Scientist: The site on this DUF2528 family protein mixes aromatic side chains, acidic groups and glycine-rich loops. How does an antibody Fv cover the greasy parts while satisfying the polar groups it shields from water?

The target: MGNIKRYTVDYDWKAELEVEIDHDVMTEEKLHEINNFWSNSKSRIDKHGSVLNAVLIMLAQQSMLIGVSNDYNVYGVVSEFSWDEGNGQEGWPPMDGSEGIKITGFDTSGVFDTDDMTIKAS

The starting Fv: VH: QVQLVQSGAEVKKPGSSVKVSCKASGYTFLNYYANWVRQAPGQGLEYLGIINTFFDDINYNEKFKGRVTITADKSTSTAYMELSSLRSEDTAVYYCARRYPGGSPYDYNTLVWGQGTMVTVSS VL: DVVMTQSPLSLPVTLGQPASISCRSSQSPLFPYSQYLRYWFQQRPGQSPRRLIYQLSNRDSGVPDRFSGSGSGTDFTLKISRVEAEDVGVYYCMQVLQGTTTFGQGTKLEIK

Modelled complex:
């Protein structure tokens, strides 16, 4: 029996992160532990409407920074959350699904699109 | 090459505040967390907090919540720690340290410490 | 609150013999991955602390292979297979658990 839900976090058409959560494994208590690792946890819940949304937004921020900084695809981003051989992101479980949260898609191809750039004389 | 240079020693009165700076050079400041630890004379290490310098997300030691403020200035690659309502037991050497948030490769997992800043709290 | 207990606090060792230092957390991790948020530091007299082991068992750059870290559940251990004169100093464990970073009390290693 699966309580598996899929979520997409979209950054202004420039980037997106796809996440699969098994809610039988990644319980509300575990989502709160992730959110509470960093300061302002209550404010993030208030701003984004739920602890789930707060976690998904933070995950997207971290994943997009990692991916853009290293020119990674989804496999590279997931490996940065792996807790073997010196990898792992402090405050985050693995993103391979083993703890109920899995990054299933990642696209940053629109981040440096020159069509979105404009020039002013200053 | 990789350096963390902290501000100089301070002598403070009880009830006042101190702000210690930690200027980074030789690496990309925004790719690493900045961590603050202190050591009172003859005592062990005590964690104060850590900041994700890119997003300004902070984890504080709850013992100091309300008295410690950790910030970063991205434009100068400088982390700051401010401790308020100082007491005599806050006398310690305060260290900043660069901390890699995770992952490989090998060389940027090396922890780098600042030289330490002695803060003395006395009447 | 998470309490960290480091033992022993004093460790006299004969040169060339093994040494072992243990830390015990008062609480078990909620997430299995949290077991990897365990670190060992060495502080030689008059020096800043130096990280020896990060993420439970990984040696930092330049740390000799006679140092090893391991652990599971509430307990984690630093082992030195053959103590050398340069190993004199104070050793601290550290863990991050439930959003809390805690150092152990320190173990003073000395040559007897």
């Amino acid at each position: 029996m699966g309580n598996i839900k899929r979520y997409t976090v979209d950054y202004d058409w420039k980037a997106e992160l796809e996440v699969e959560i098994d809610h039988d494994v990644m319980t509300e208590e575990k989502l709160h532990e992730i959110n509470n690792f960093w300061s302002n946890s209550k404010s993030r819940i208030d701003k984004h409407g739920s602890v789930l949304n707060a976690v998904l937004i933070m995950l997207a921020q971290q994943s997009m920074l990692i991916g853009v900084s290293n020119d990674y695809n989804v496999y590279g981003v997931v490996s940065e959350f792996s807790w073997d051989e010196g990898n792992g992101q402090e405050g985050w479980p693995p993103m391979d699904g083993s703890e109920g949260i899995k990054i299933t898609g990642f696209d940053t191809s629109g981040v440096f699109d020159t069509d979105d750039m404009t020039i002013k004389a200053s | 090459q990789v350096q963390l240079v902290q501000s100089g020693a301070e002598v403070k009165k009880p009830g006042s505040s101190v702000k210690v700076s930690c200027k980074a050079s030789g690496y990309t400041f925004l790719n690493y967390y900045a961590n603050w630890v202190r050591q009172a004379p003859g005592q062990g290490l005590e964690y104060l907090g850590i900041i994700n310098t890119f997003f300004d997300d902070i984890n504080y030691n709850e013992k100091f919540k309300g008295r410690v403020t950790i910030t970063a200035d991205k434009s100068t690659s400088t982390a700051y720690m401010e401790l308020s309502s100082l007491r005599s037991e806050d006398t310690a050497v305060y260290y900043c340290a660069r901390r890699y948030p995770g992952g490989s490769p090998y060389d940027y997992n090396t922890l780098v410490w600042g030289q330490g800043t002695m803060v003395t709290v006395s009447s | 609150d998470v309490v960290m207990t480091q033992s022993p606090l004093s460790l006299p060792v004969t040169l060339g013999q093994p040494a072992s230092i243990s830390c015990r957390s008062s609480q078990s991790p909620l997430f299995p991955y949290s077991q990897y948020l365990r670190y060992w530091f060495q502080q030689r007299p008059g020096q800043s602390p130096r990280r020896l082991i990060y993420q439970l068992s990984n040696r930092d750059s330049g740390v000799p292979d006679r140092f090893s870290g391991s652990g599971s559940g509430t307990d984690f251990t630093l082992k030195i297979s053959r103590v050398e004169a340069e190993d004199v100093g104070v050793y601290y464990c550290m863990q991050v658990l439930q959003g809390t970073t805690t150092f152990g009390q320190g173990t003073k290693l000395e040559i007897k």

Colleague: Every structure and binding outcome here is computed, not measured. Numbering is sequential along each chain. Binder residues are marked VH or VL; unmarked residues are the target's.

Scientist: I can only afford variants that improve binding. Does VH p.Ile58Val and p.Asn59Glu with VL p.Leu30Ile and p.Leu37Met qualify?

Colleague: It doesn't; predicted binding goes down. Originally, VH Ile58 and VH Asn59 hydrogen-bond to Ser39 and Phe37 respectively, VL Leu30 rests against a helix, and VL Leu37 meets Trp83. The variant cannot be placed reliably, so the cause is unclear.

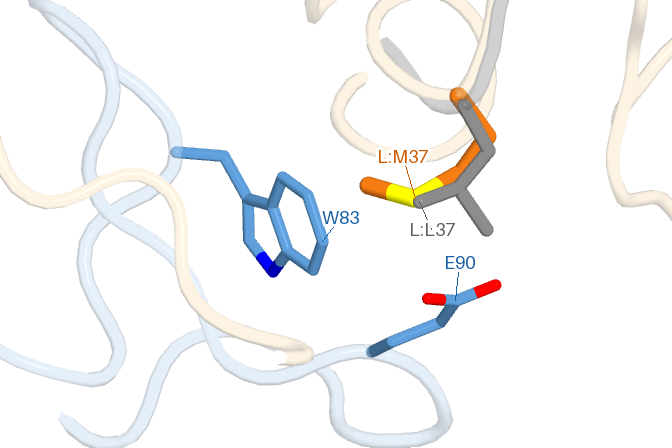
VL p.Leu37Met overlaid on the earlier pose near Trp83 and Glu90, with the old side chain gray, the new orange and target residues blue. Throughout, dashed lines are the polar contacts of just the one model drawn; the text follows the consensus of the predictions, so the two can differ.

Scientist: Quick check on VH p.Tyr33Val with VL p.Phe31Tyr, p.Tyr33Val and p.Tyr39His: gain, loss, or wash?

Colleague: A predicted loss, with no dependable structure. VL Tyr33 originally lies against Trp83, Trp92, Pro93 and Pro94, a surface valine is probably too small to cover.

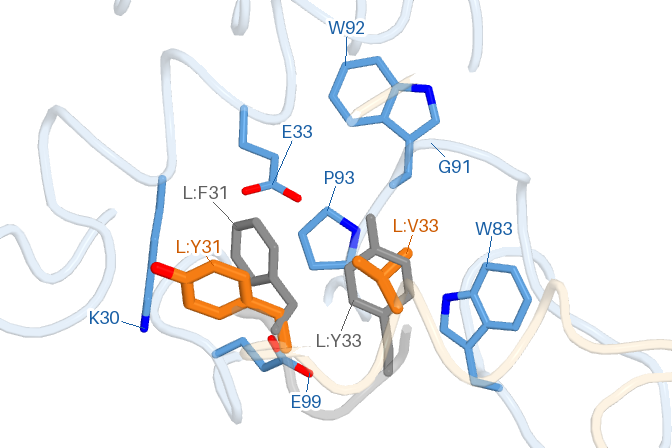
VL p.Tyr33Val and p.Phe31Tyr overlaid on the earlier pose near Lys30, Trp83 and Trp92.

Scientist: After VH p.Tyr33Ala with VL p.Tyr36Met and p.Val96Arg, how well does it bind?

Colleague: Much less well, the prediction says. The original residues cover Trp38, Trp83 and Phe37, respectively. The new arrangement is uncertain, but removing two rings and adding charge may suit these aromatics poorly.

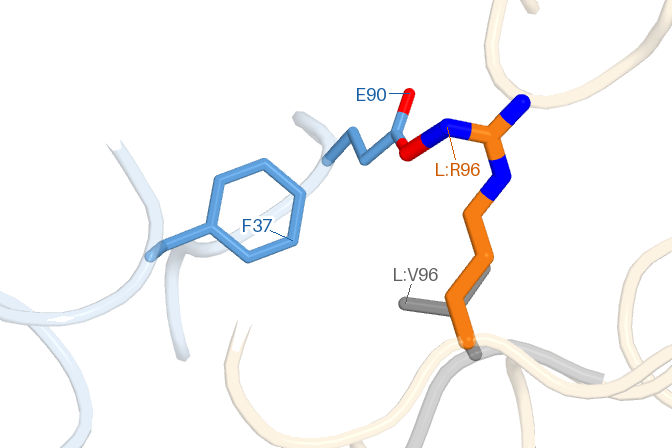
VL p.Val96Arg with Phe37 and Glu90.

Scientist: With VH p.Ile50Thr, p.Ile58Leu and p.Gly103Phe, is binding tightened or loosened?

Colleague: Tightened, as modelled, making this the running best. VH Thr50 meets Trp38 more fully, VH Leu58 keeps the backbone bonds to Ser39, and VL Tyr33 gains a hydrogen bond to Trp92's backbone. VH Phe103 gives up glycine's bonds to Gly86 and Gly88. No single swap can take the credit.

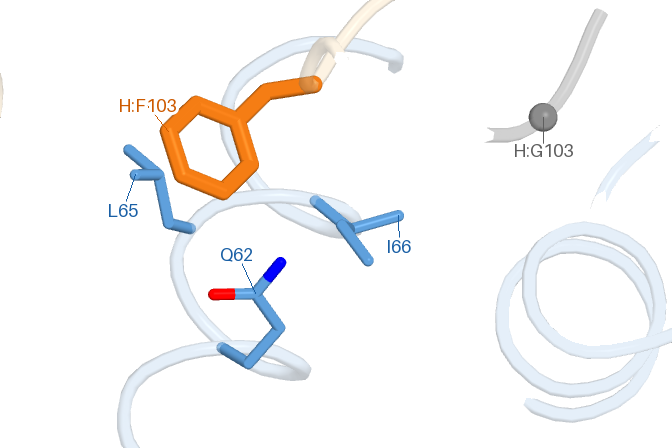
VH p.Gly103Phe near Gln62, Leu65 and Ile66, with the old binder overlaid on the new pose.

Scientist: Does VH p.Phe55Pro and p.Pro101Ser with VL p.Tyr36Trp earn a place in my budget?

Colleague: No; predicted binding drops sharply. VH Phe55 lies against Gln61 and Leu65, whereas proline only grazes Gln61 and Gln62, suggesting lost hydrophobic cover. VL Trp36 still meets Trp83, but VL Tyr33 loses its Trp92 bond.

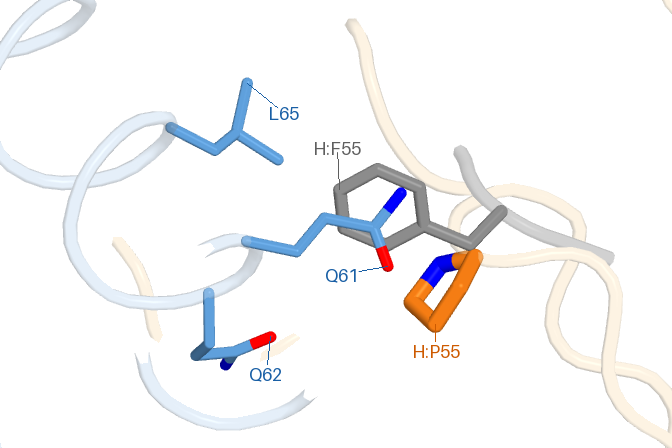
VH p.Phe55Pro with Gln61, Gln62 and Leu65.

Scientist: VH p.Thr50Ile and p.Tyr100Ile with VL p.Phe31Trp and p.Ser34Phe: gain, loss, or wash?

Colleague: A large predicted loss, without a trustworthy pose. VL Phe31 nestles among Met26, Lys30, Glu33, Ile34 and Pro93, and VL Ser34 skims Glu33. Enlarging both might crowd that surface.

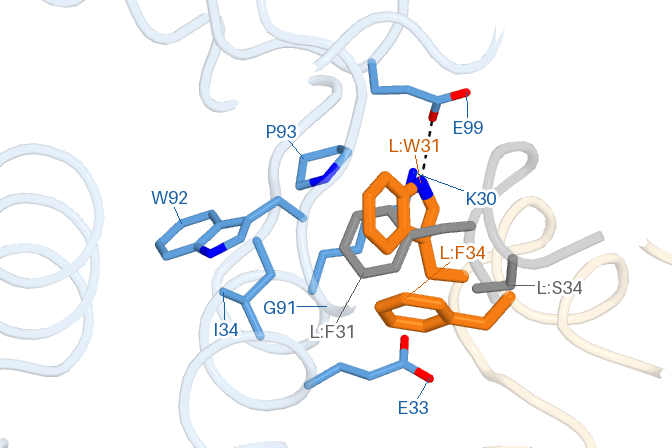
VL p.Phe31Trp and p.Ser34Phe with Lys30, Glu33, Ile34 and Pro93.

Scientist: How does it bind after VH p.Asp57Met with VL p.Phe31Met, p.Tyr33Ile and p.Tyr36Arg?

Colleague: Less well, by prediction. VL Ile33 keeps only Trp83, losing tyrosine's hydrogen bonds and broad packing, while VL Arg36 hardly reaches Trp83. That probably outweighs new contacts, including VH Met57 against Met58.

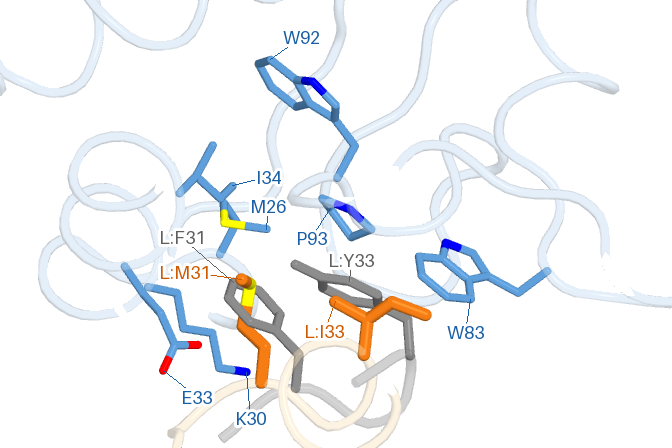
VL p.Tyr33Ile and p.Phe31Met with Lys30, Ile34, Trp83 and Trp92.

Scientist: Does VH p.Leu58Tyr with VL p.Leu30Lys, p.Asn58Tyr and p.Gly99Trp tighten or loosen binding?

Colleague: It is predicted to loosen it. VH Tyr58 adds a hydrogen bond to Asn40, and VL Tyr58 one to Gly86. However, VL Lys30 surrenders most of leucine's helix contact, VL Phe31 leaves Met26 and Lys30, and VH Phe55 leaves Leu65. The added bonds apparently cannot repay that packing.

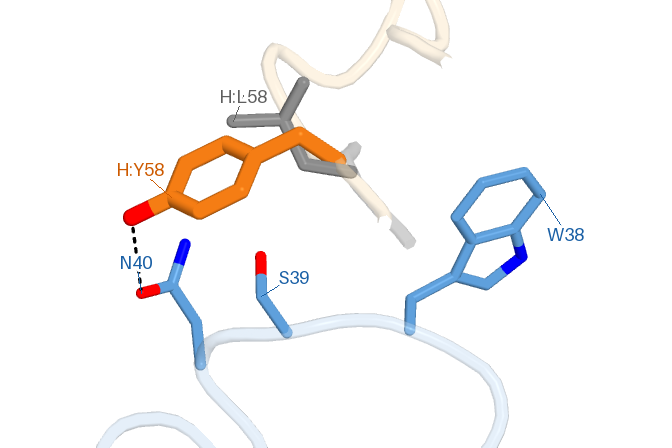
VH p.Leu58Tyr with Trp38, Ser39 and Asn40.

Scientist: Is VH p.Asp57Leu and p.Gly102Leu with VL p.Phe31Arg and p.Tyr36His worth funding?

Colleague: No; computed binding falls steeply. VL Arg31 forms a salt bridge with Glu33 but abandons Met26, Ile34 and Pro93, and its neighbours lose contacts too. The charge pair may be a poor exchange for hydrophobic burial.

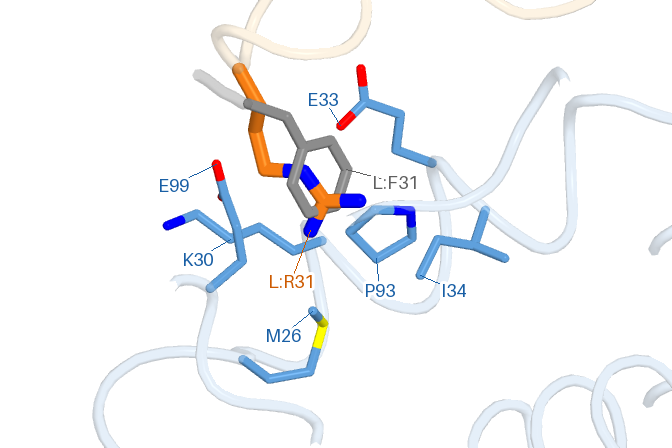
VL p.Phe31Arg with Met26, Glu33, Ile34 and Pro93.

Scientist: Gain, loss, or wash for VH p.Leu58Ile, p.Arg99Tyr and p.Phe103Thr?

Colleague: A modelled loss. VH Arg99's salt bridge to Glu90 disappears, a plausible cause, though VL Tyr33 also loses its Trp92 bond. VH Ile58 preserves the bonds to Ser39.

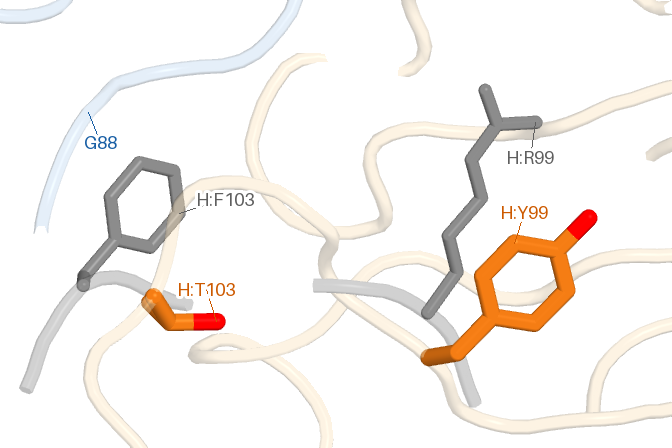
VH p.Phe103Thr and p.Arg99Tyr near Gly88, with the old binder overlaid on the new pose.

Scientist: After VH p.Thr50Trp, p.Arg99Tyr, p.Phe103Lys and p.Tyr106Asn, how good is binding?

Colleague: It is expected to be weaker. Here VH Tyr99 hydrogen-bonds to Glu90 but cannot balance its charge. VH Trp50 adds Phe37 and VH Lys103 reaches Glu80, yet VL Tyr33 loses Pro94 and its bond to Glu99.

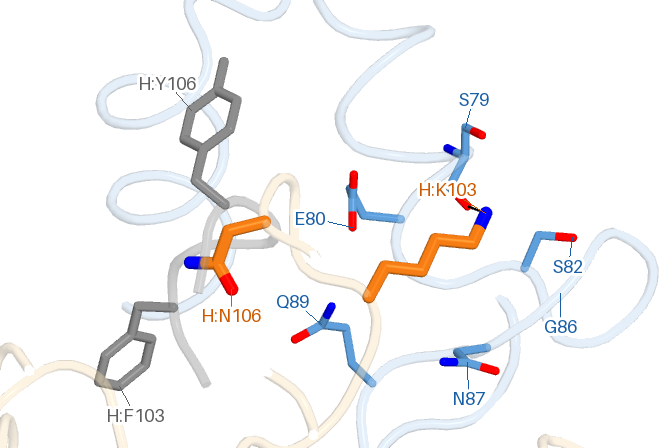
VH p.Phe103Lys and p.Tyr106Asn near Ser79, Glu80 and Asn87, with the old binder overlaid on the new pose.

Scientist: Tighter or looser with VH p.Tyr33Gln, p.Leu58Thr and p.Asn59Tyr?

Colleague: Far looser, in the prediction. The replaced residues hold Phe37, Trp38 and Ser39, so this trial may disturb that whole stretch, though no reliable structure shows how.

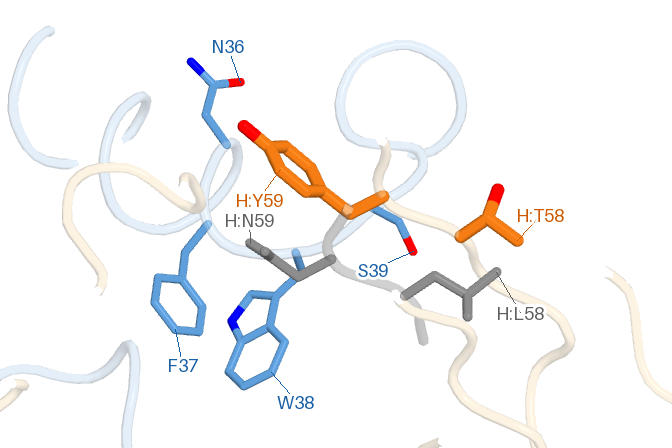
VH p.Asn59Tyr and p.Leu58Thr with Phe37, Trp38 and Ser39.

Scientist: Does VH p.Pro105Asp with VL p.Phe31Arg and p.Tyr33Met qualify for my budget?

Colleague: It doesn't; predicted binding is much weaker. The geometry is unresolved, but both VL rings make broad contacts that flexible replacements may fail to reproduce.

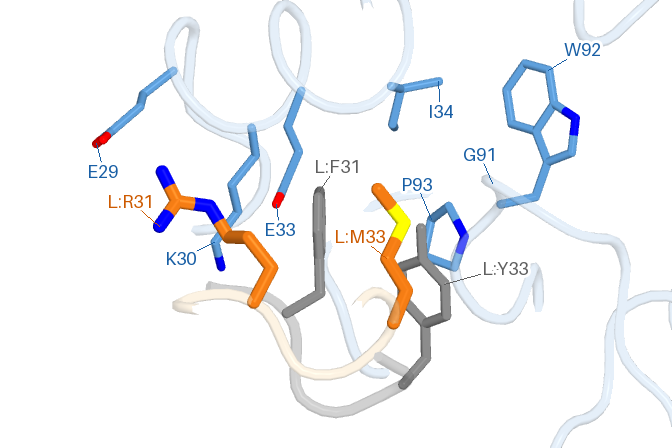
VL p.Tyr33Met and p.Phe31Arg with Glu33, Ile34, Trp92 and Pro93.

Scientist: Quick check on VH p.Asp57Leu and p.Ser104Gly with VL p.Pro32Ser: gain, loss, or wash?

Colleague: A predicted wash, so the running best stands. VH Leu57 meets Trp38 as aspartate does, VH position 104 still lacks a stable partner, and VL Ser32 trades packing against Glu99 for a backbone hydrogen bond.

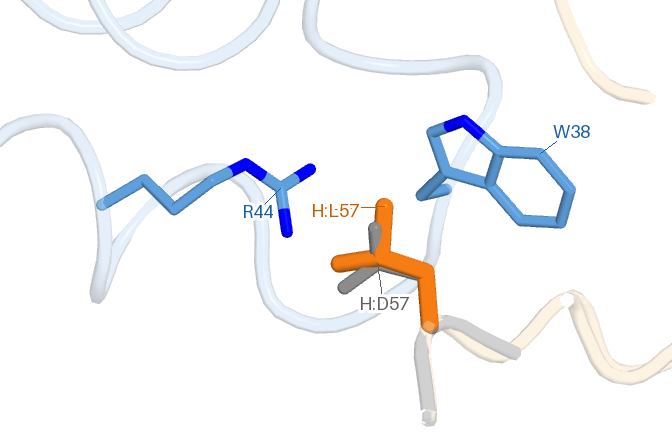
VH p.Asp57Leu with Trp38 and Arg44.

Scientist: How well does it bind after VH p.Ser104His with VL p.Leu30Pro and p.Tyr36Ser?

Colleague: Far less well, as computed, and its placement is uncertain. Serine probably cannot cover Trp83 as VL Tyr36 does, and proline may distort the loop where VL Leu30 meets Lys30 and Glu33.

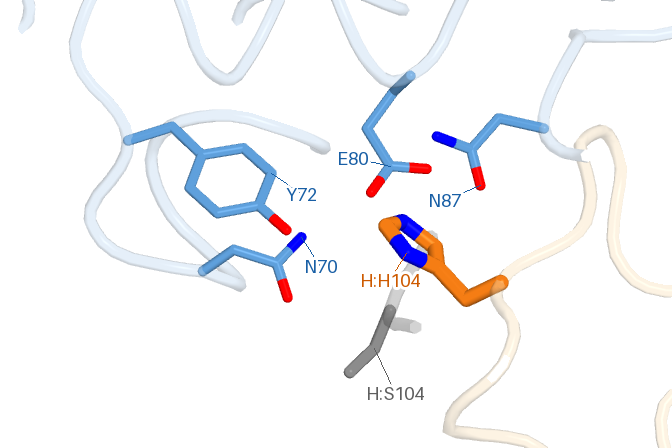
VH p.Ser104His overlaid on the earlier pose near Asn70, Glu80 and Asn87.

Scientist: With VH p.Asn52Tyr, p.Phe103Gly and p.Pro105Ser plus VL p.Phe31Met, is binding tightened or loosened?

Colleague: Tightened, by prediction; this becomes the running best. Restored VH Gly103 bonds backbone to backbone with Gly88, and VL Gln55 also bonds to Gly88, perhaps because glycine lets the loops fit together. Yet VL Met31 covers less than phenylalanine and VH Tyr52 only brushes Trp38 and Gln62, so contacts explain the gain incompletely.

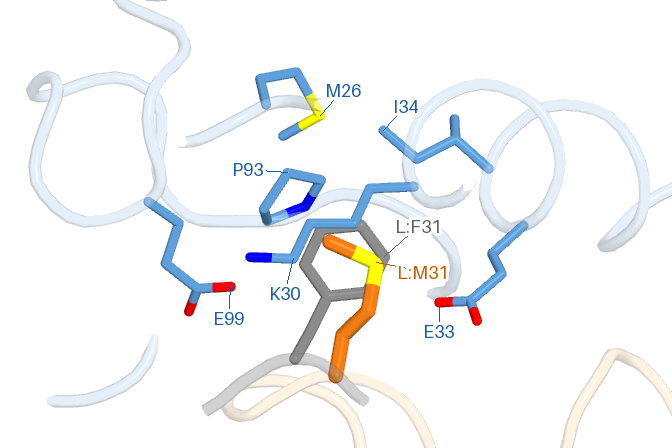
VL p.Phe31Met with Met26, Lys30, Glu33 and Ile34.

Scientist: Would VH p.Arg99Lys and p.Pro101Asn with VL p.Tyr33Thr merit the expense?

Colleague: No; expected binding drops greatly. VH Lys99 keeps the Glu90 salt bridge, but VH Asn101 loses proline's backbone bond to that residue. VL Thr33 adds a bond to Glu99 while leaving Gly91, Trp92 and Pro93, probably for lack of reach.

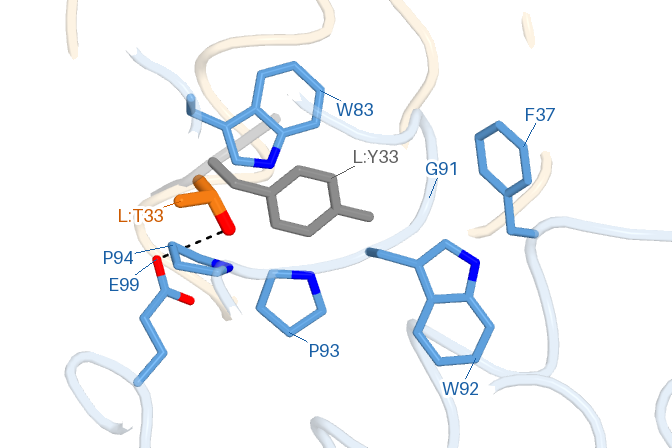
VL p.Tyr33Thr with Trp83, Gly91, Trp92, Pro93 and Glu99.

Scientist: Which design is best overall?

Colleague: The one carrying VH p.Ile50Thr, p.Asn52Tyr, p.Ile58Leu and p.Pro105Ser with VL p.Phe31Met. Its predicted binding is far better than the start's, with moderate confidence in the interface.

Its sequence: VH: QVQLVQSGAEVKKPGSSVKVSCKASGYTFLNYYANWVRQAPGQGLEYLGTIYTFFDDLNYNEKFKGRVTITADKSTSTAYMELSSLRSEDTAVYYCARRYPGGSSYDYNTLVWGQGTMVTVSS VL: DVVMTQSPLSLPVTLGQPASISCRSSQSPLMPYSQYLRYWFQQRPGQSPRRLIYQLSNRDSGVPDRFSGSGSGTDFTLKISRVEAEDVGVYYCMQVLQGTTTFGQGTKLEIK

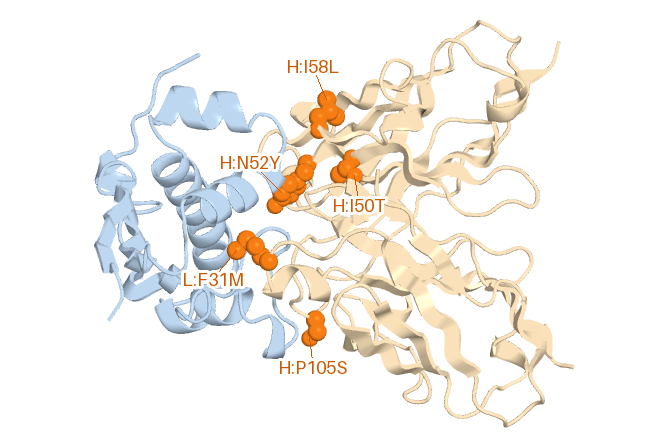
The final complex, target pale blue and binder pale orange, with side chains differing from the start as orange spheres.

Scientist: So what does this target want?

Colleague: The predictions favor hydrophobic cover for its aromatics: VL Tyr33 across Trp83, Trp92 and Pro93, with its hydroxyl bonding to Gly91; VL Tyr36 on Trp83; VL Leu37 and VL Val96 on Phe37; and VH Phe55 on Trp38. On the helices, they favor VL Leu30, VL Met31 and VH Phe54.

They also favor polar partners for Glu90, namely positive VH Arg99, the hydroxyls of VH Tyr33 and VL Tyr39, and VH Pro101's backbone. VH Leu58 and VH Gly103 supply backbone bonds to Ser39 and Gly88.

Since swaps always come in groups, these preferences are inferences. The predictions argue against replacing VL Tyr33, VL Tyr36 or VH Tyr33, neutralizing VH Arg99, putting arginine at VL position 31, or sacrificing broad packing for scattered polar bonds.